A nanobody against a bacterial GIY-YIG domain

The starting design was a nanobody that lay across the helices and strands of a bacterial GIY-YIG domain-containing protein, using its framework as well as its CDR2 and CDR3 loops. The structures and binding effects here are model predictions, and experiments might show otherwise.

The target: MAYSVYILKSKIDGNLYIGQTENISRRLEAHFEGHVKSTKNRRPLTLVHIEHFDSRSEAMRREKEIKRISSKDFKRRLRKRSFG

The starting nanobody: QVQLQESGGGLVQAGGSLRLSCVASGRGATLENFVWFRQAPGKERKFVAAIYYGEEYYAESVKGRFTISRDNAKNTVHLQMNSLKPEDTAVYYCHSHTPSSDEDYWGKGTQVTVSS

Numbering runs sequentially along each chain, without an antibody scheme. The binder's framework F37 and F47 packed against the target's F32, and its E44 paired with the target's R43. CDR2 covered the target from V48 to H52, along with I24 and S25, while CDR3 reached the target's K9, K11, T46 and R79. Each variant was built on the best design so far, which I'll call the parent.

We began with Y57N and D102Y. The binder's Y57 had packed against the target's I24, S25 and I50 and hydrogen-bonded to H52, while D102 made a salt bridge with the target's K9. With the parent as the baseline, predicted affinity fell sharply. No reliable pose emerged, so we can only suspect the loss of ring packing, charge pairing or both.

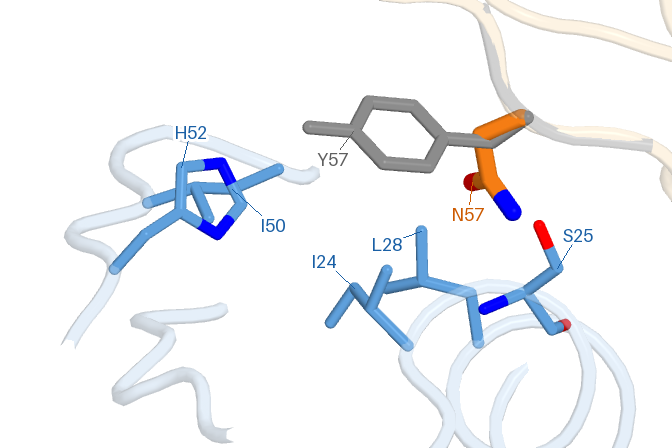
Y57N on the parent's pose near the target's I24, S25, I50 and H52, with the old side chain gray, the new one orange and target residues blue. Each close-up shows one of several predicted models, with close polar atoms joined by dashes; only those that persist from model to model count as bonds in the text.

Next, Y57R replaced that same tyrosine, and A59P replaced an alanine resting on the target's E29. In simulations, this variant was predicted to bind far less favorably than the parent. Its placement was uncertain. Arginine may suit a partly hydrophobic patch poorly, and proline could have strained the backbone.

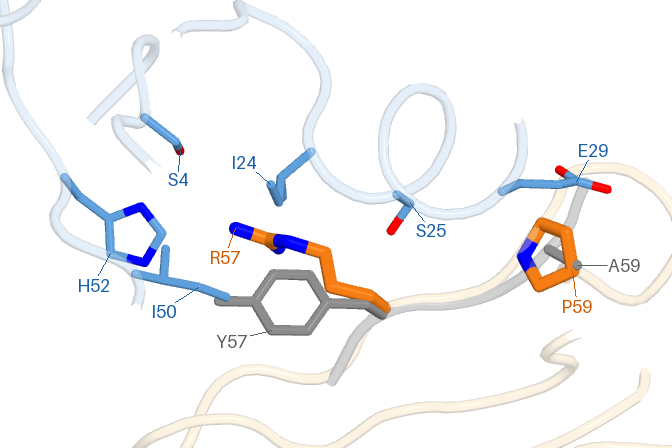
Y57R and A59P on the parent's pose, near the target's I24, S25, E29 and I50.

Then came Y52R, E55T and P99Q. The binder's Y52 had lain on the target's V48, H49 and I50, hydrogen-bonding to H49; E55 had bonded to the target's H52; and P99 had grazed its L78 and R79. The variant was predicted to associate far less readily. Without a trustworthy pose, I can't divide the blame.

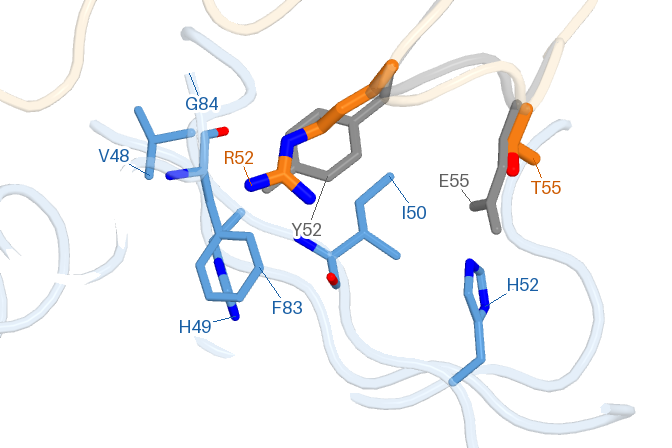
Y52R and E55T on the parent's pose, beside the target's V48, H49, I50 and H52.

Y52W with Y57R altered both tyrosines flanking the target's I50. What this did, basically, was greatly reduce predicted binding. Again no dependable pose formed. Both arginine variants at binder position 57 had now fared badly, though neither tested it alone.

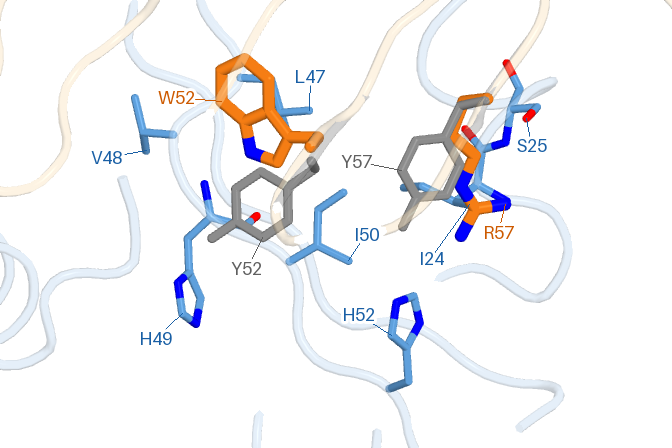
Y52W and Y57R on the parent's pose, with the target's I24, S25 and L47 through H52.

Y52L was paired with H97E, replacing the tyrosine on the target's strand and a histidine that packed against its T46 and V48. Relative to the parent, computed affinity dropped steeply. The new leucine touched the target's L47, and the glutamate kept only T46. The binder's Y57 also left the target's I50. Thinner coverage of this strand, or a charge placed against it, could explain the loss.

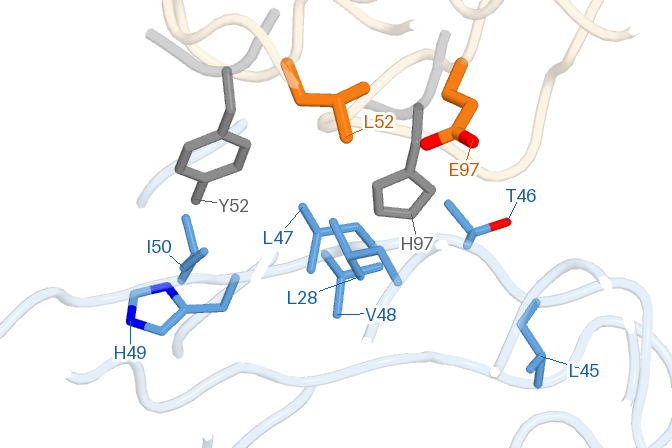
Y52L and H97E along the target's L45 through I50.

We moved to N33R, Y57I and Y58L. The binder's N33 had no steady partner, Y57 sat by the target's I24 and I50, and Y58 made a backbone hydrogen bond to its S25. The modelled complex was less favorable than the parent's. R33 bonded to the target's V48 backbone, and L58 kept the S25 bond. I57 packed on the target's S25 and L28 but missed I50 and H52, suggesting that hydrophobicity alone did not replace tyrosine's reach.

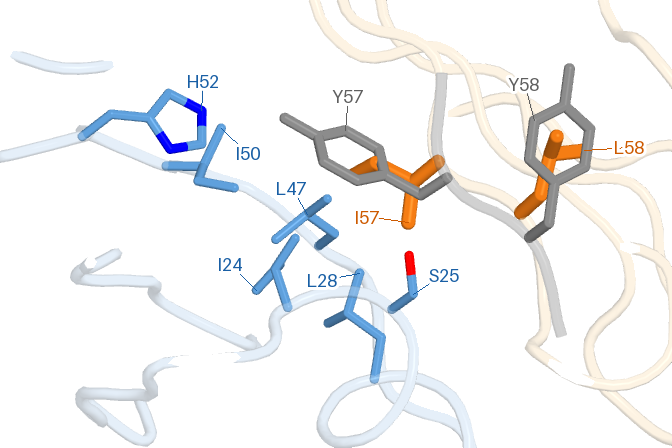
Y57I and Y58L near the target's I24, S25, L28, I50 and H52.

Y53M, Y57G and P99Y changed a tyrosine with no stable contact, the tyrosine bonded to the target's H52, and the proline near its L78. Association was expected to be much poorer. The pose shifted: Y99 packed on the target's V48, H49 and L78, M53 found no partner, and G57 only brushed S25. The added ring apparently could not offset what was disturbed.

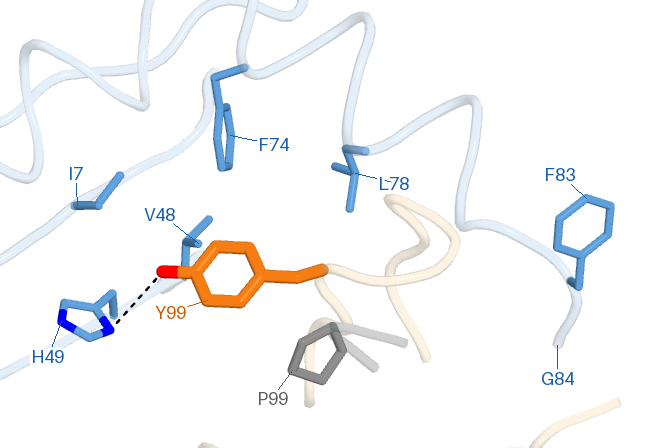
P99Y among the target's V48, H49, F74 and L78.

E32K reversed a binder charge that had no regular partner, while E55N shortened the side chain bonded to the target's H52. The effect was to reduce predicted binding. K32 stayed unengaged and N55 hardly reached the histidine. The lost hydrogen bond is a plausible cause, although the charge reversal may also have mattered.

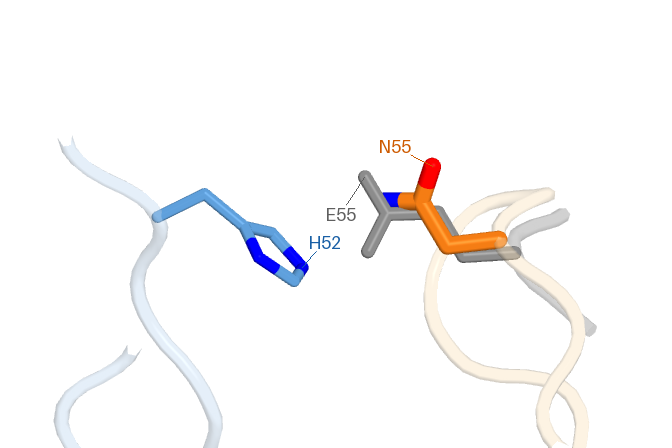
E55N beside the target's H52.

E32D shortened that unpartnered glutamate, and P99A replaced the proline skimming the target's L78 and R79. Against the parent, these changes raised predicted affinity, and both were carried forward. A99 packed on the target's L78, while D32 still lacked a steady contact. The binder's N33 and D102 gained hydrogen bonds involving backbone atoms, with the target's L47 and K9 respectively, though D104 lost its bond to T46. Removing proline may have let CDR3 settle.

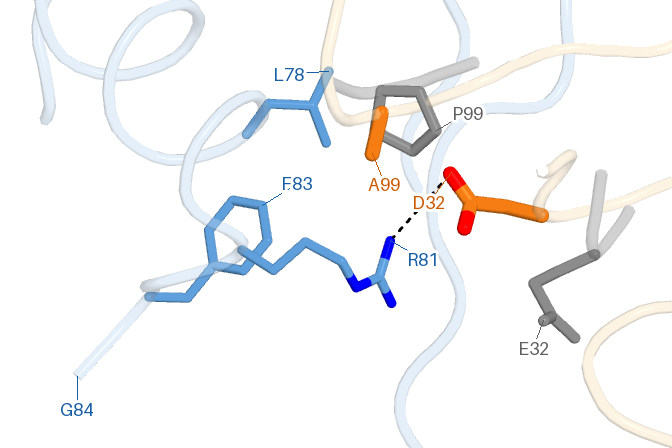
P99A and E32D near the target's L78, R81, F83 and G84.

On this new parent, H97T replaced the histidine over the target's T46 and V48, and A99L enlarged the alanine on its L78. The variant was predicted to bind less favorably. T97 made only glancing contact with the target's T46 and L47, and L99 packed on V48 instead of L78. Threonine was perhaps too short to cover the strand.

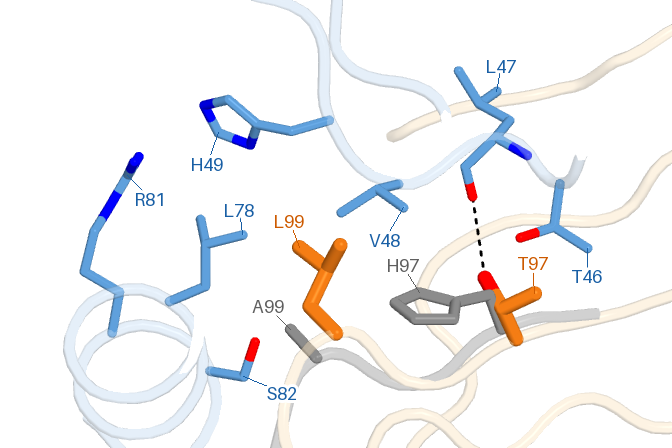
A99L and H97T near the target's T46, V48 and L78.

S100Y replaced a serine now only grazing the target's R79, and D102E lengthened the aspartate that held its K9 by a salt bridge and a backbone hydrogen bond. This variant was predicted to associate less readily. Y100 packed on the target's R79, and E102 paired with both K9 and K75 but lost the backbone bond. The contacts don't clearly explain the decline.

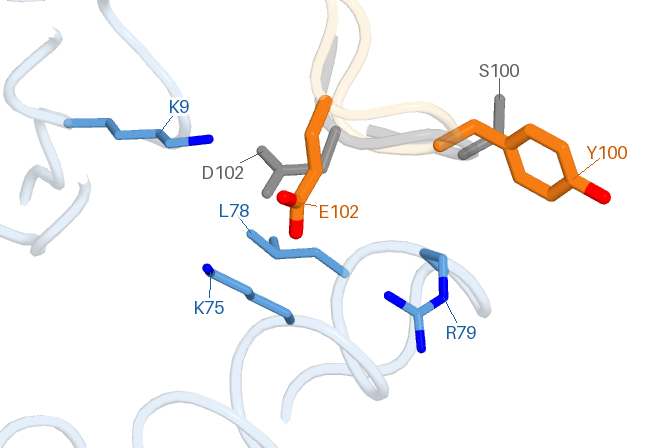
D102E and S100Y with the target's K9, K75, L78 and R79.

Y53G and A99G removed a tyrosine that by now bonded to the target's R81 and the methyl group on its L78. Basically, this left predicted binding about where it was, and the parent stayed. G53 had no lasting contact, and the binder's D102 lost its backbone bond to the target's K9. G99, however, made a backbone-to-backbone bond with the target's R79, which may have compensated.

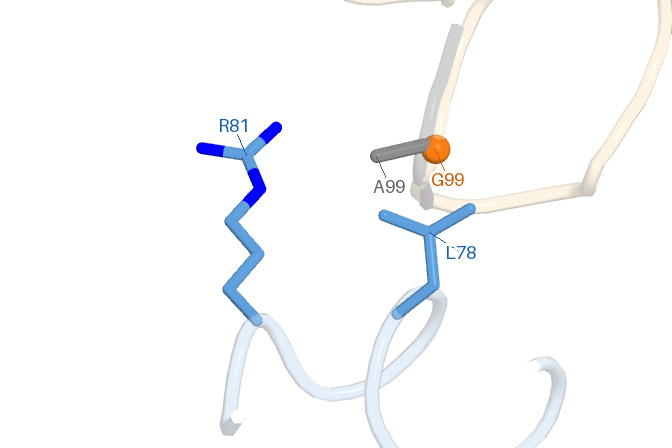
A99G near the target's L78 and R81.

S101G and D102M changed a serine at the edge of the target's R79 and the aspartate paired with its K9. Compared with the parent, modelled affinity was far lower. The pose moved, both new residues made only faint contacts, and the binder's Y52 let go of the target's H49. Methionine cannot form a salt bridge, and glycine may have loosened the loop further.

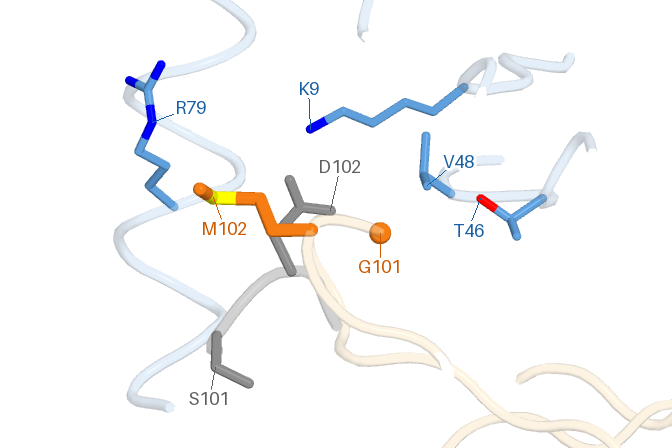
D102M and S101G near the target's K9, T46, V48 and R79, with the parent laid onto the variant's pose.

Y58T and H95N replaced the residue whose backbone bonded to the target's S25 and a histidine resting on its T46. Modelled binding was less favorable. N95 still touched the target's T46, but T58 scarcely met S25. The binder's H97 also left T46, and its D104 lost the salt bridge to the target's K11, so the cost may have been spread out.

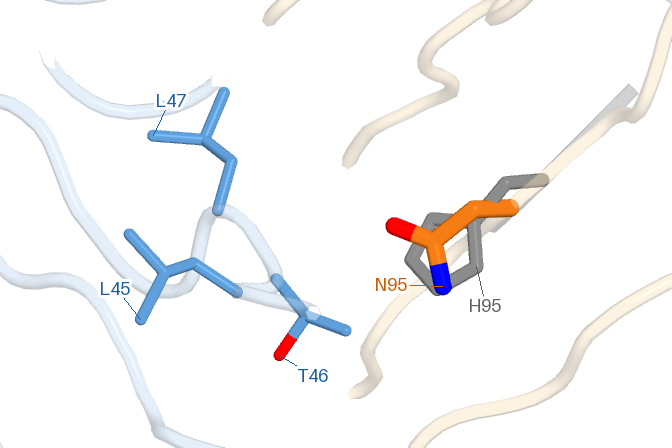
H95N beside the target's L45, T46 and L47.

H97Y changed the ring over the target's T46 and V48, and S100L replaced the serine near its R79. The variant was predicted to associate more readily, and it became the parent. Y97 kept the same partners, while L100 remained marginal. A larger ring might cover the strand better, but the contacts don't establish which change helped.

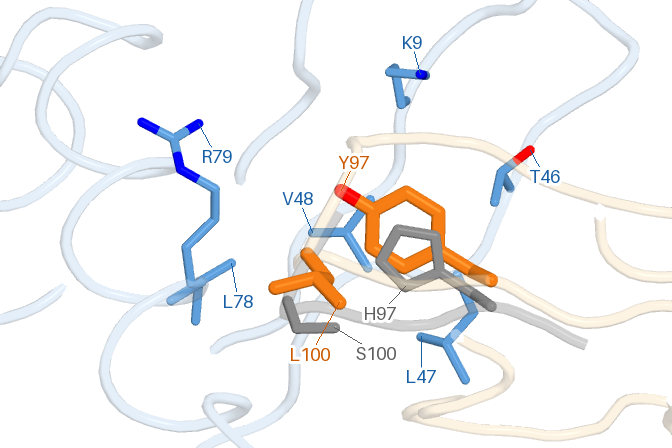
H97Y and S100L near the target's T46, V48, L78 and R79.

Y52N replaced a tyrosine then engaging the target's H49, I50 and R81, and D104H removed the acid paired with its K11. What they did was cut predicted binding drastically. N52 kept only packing on the target's I50, and H104 rested on T46. Giving up strand coverage and a salt bridge together was probably costly.

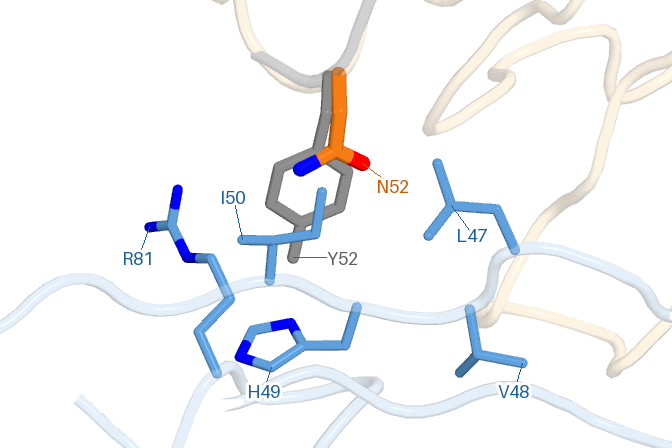
Y52N with the target's L47 through I50 and R81.

N33S, Y52L and Y58A changed the asparagine bonded to the target's L47 backbone, the tyrosine on its H49 and I50, and the tyrosine whose backbone held its S25. From the parent's baseline, computed affinity rose, and all three were kept. S33 and A58 preserved those bonds. L52 packed on the target's L47, H49 and I50, while the binder's Y53 took over the H49 hydrogen bond. Y52L had fared badly alongside H97E, so its value likely depended on its neighbours.

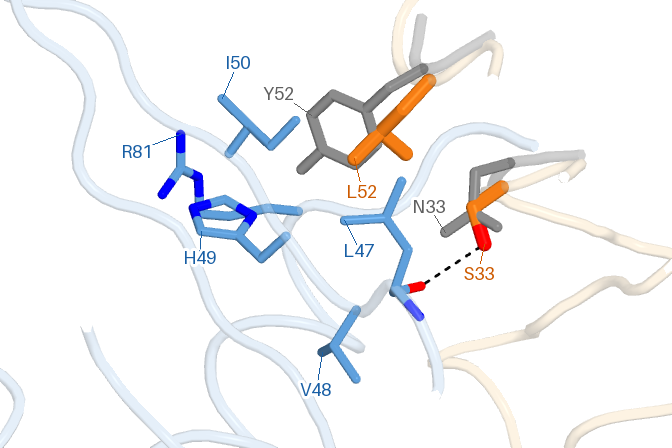
Y52L and N33S along the target's L47, V48, H49 and I50.

Y57W enlarged the ring that now touched the target's I24, L28 and I50 and bonded to H52, while D102Y replaced the acid now bridging its K9 and K75. Simulations predicted that this variant would bind less favorably than the parent. W57 still packed but lacked the H52 bond, and the binder's A58 lost the target's S25. Y102 lay on the target's K9, L16 and K75. Packing apparently did not repay the lost polar interactions.

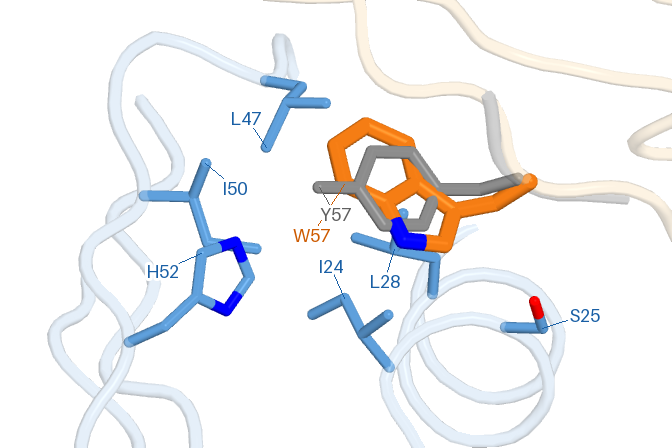
Y57W among the target's I24, S25, L28, I50 and H52.

D32H, L100Q and D104W replaced an aspartate now bonded to the target's S82, the leucine near its R79, and the aspartate paired with its K11. Association was predicted to be poorer. The binder's H32 bonded to the target's V48 backbone, Q100 stayed peripheral, and W104 spread over the target's K9 to K11 and P44 to T46. But the salt bridge was gone, as was the binder's Y57 bond to the target's H52, and these losses may have outweighed the added surface.

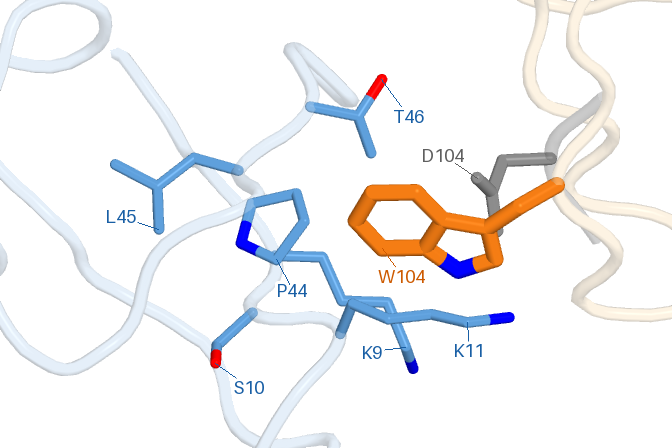
D104W against the target's K9 through K11 and P44 through T46.

The best design overall carried E32D, N33S, Y52L, Y58A, H97Y, P99A and S100L. It had a confidently modelled interface and was predicted to bind far better than the start.

Its sequence: QVQLQESGGGLVQAGGSLRLSCVASGRGATLDSFVWFRQAPGKERKFVAAILYGEEYAAESVKGRFTISRDNAKNTVHLQMNSLKPEDTAVYYCHSYTALSDEDYWGKGTQVTVSS

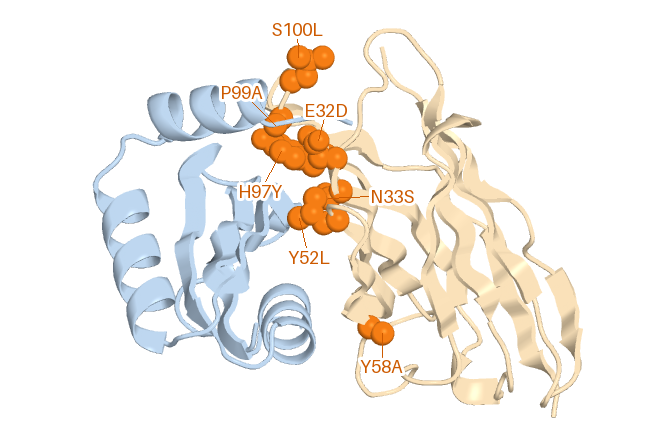
The final complex, with the target pale blue, the binder pale orange and side chains that differ from the start as orange spheres.

So what did this target want? Since changes always came in groups, these preferences are inferences. The predictions favored covering the target's strand from T46 to I50 with an aromatic at binder position 97 and a hydrophobic side chain at 52, where leucine served with Y53 bonding to the target's H49. They favored tyrosine at binder position 57, which both packed against the target's I24, L28 and I50 and bonded to H52, supported by the binder's E55. They also favored aspartates at binder positions 102 and 104, facing the target's K9, K75 and K11.

Small side chains sufficed at binder positions 33, 58 and 99, and the framework phenylalanines on the target's F32 were retained untested. The predictions argued against replacing the binder's Y57, putting charged or short polar residues at 52 or 97, and trading the CDR3 salt bridges for bulk, even when the larger side chain touched more of the target.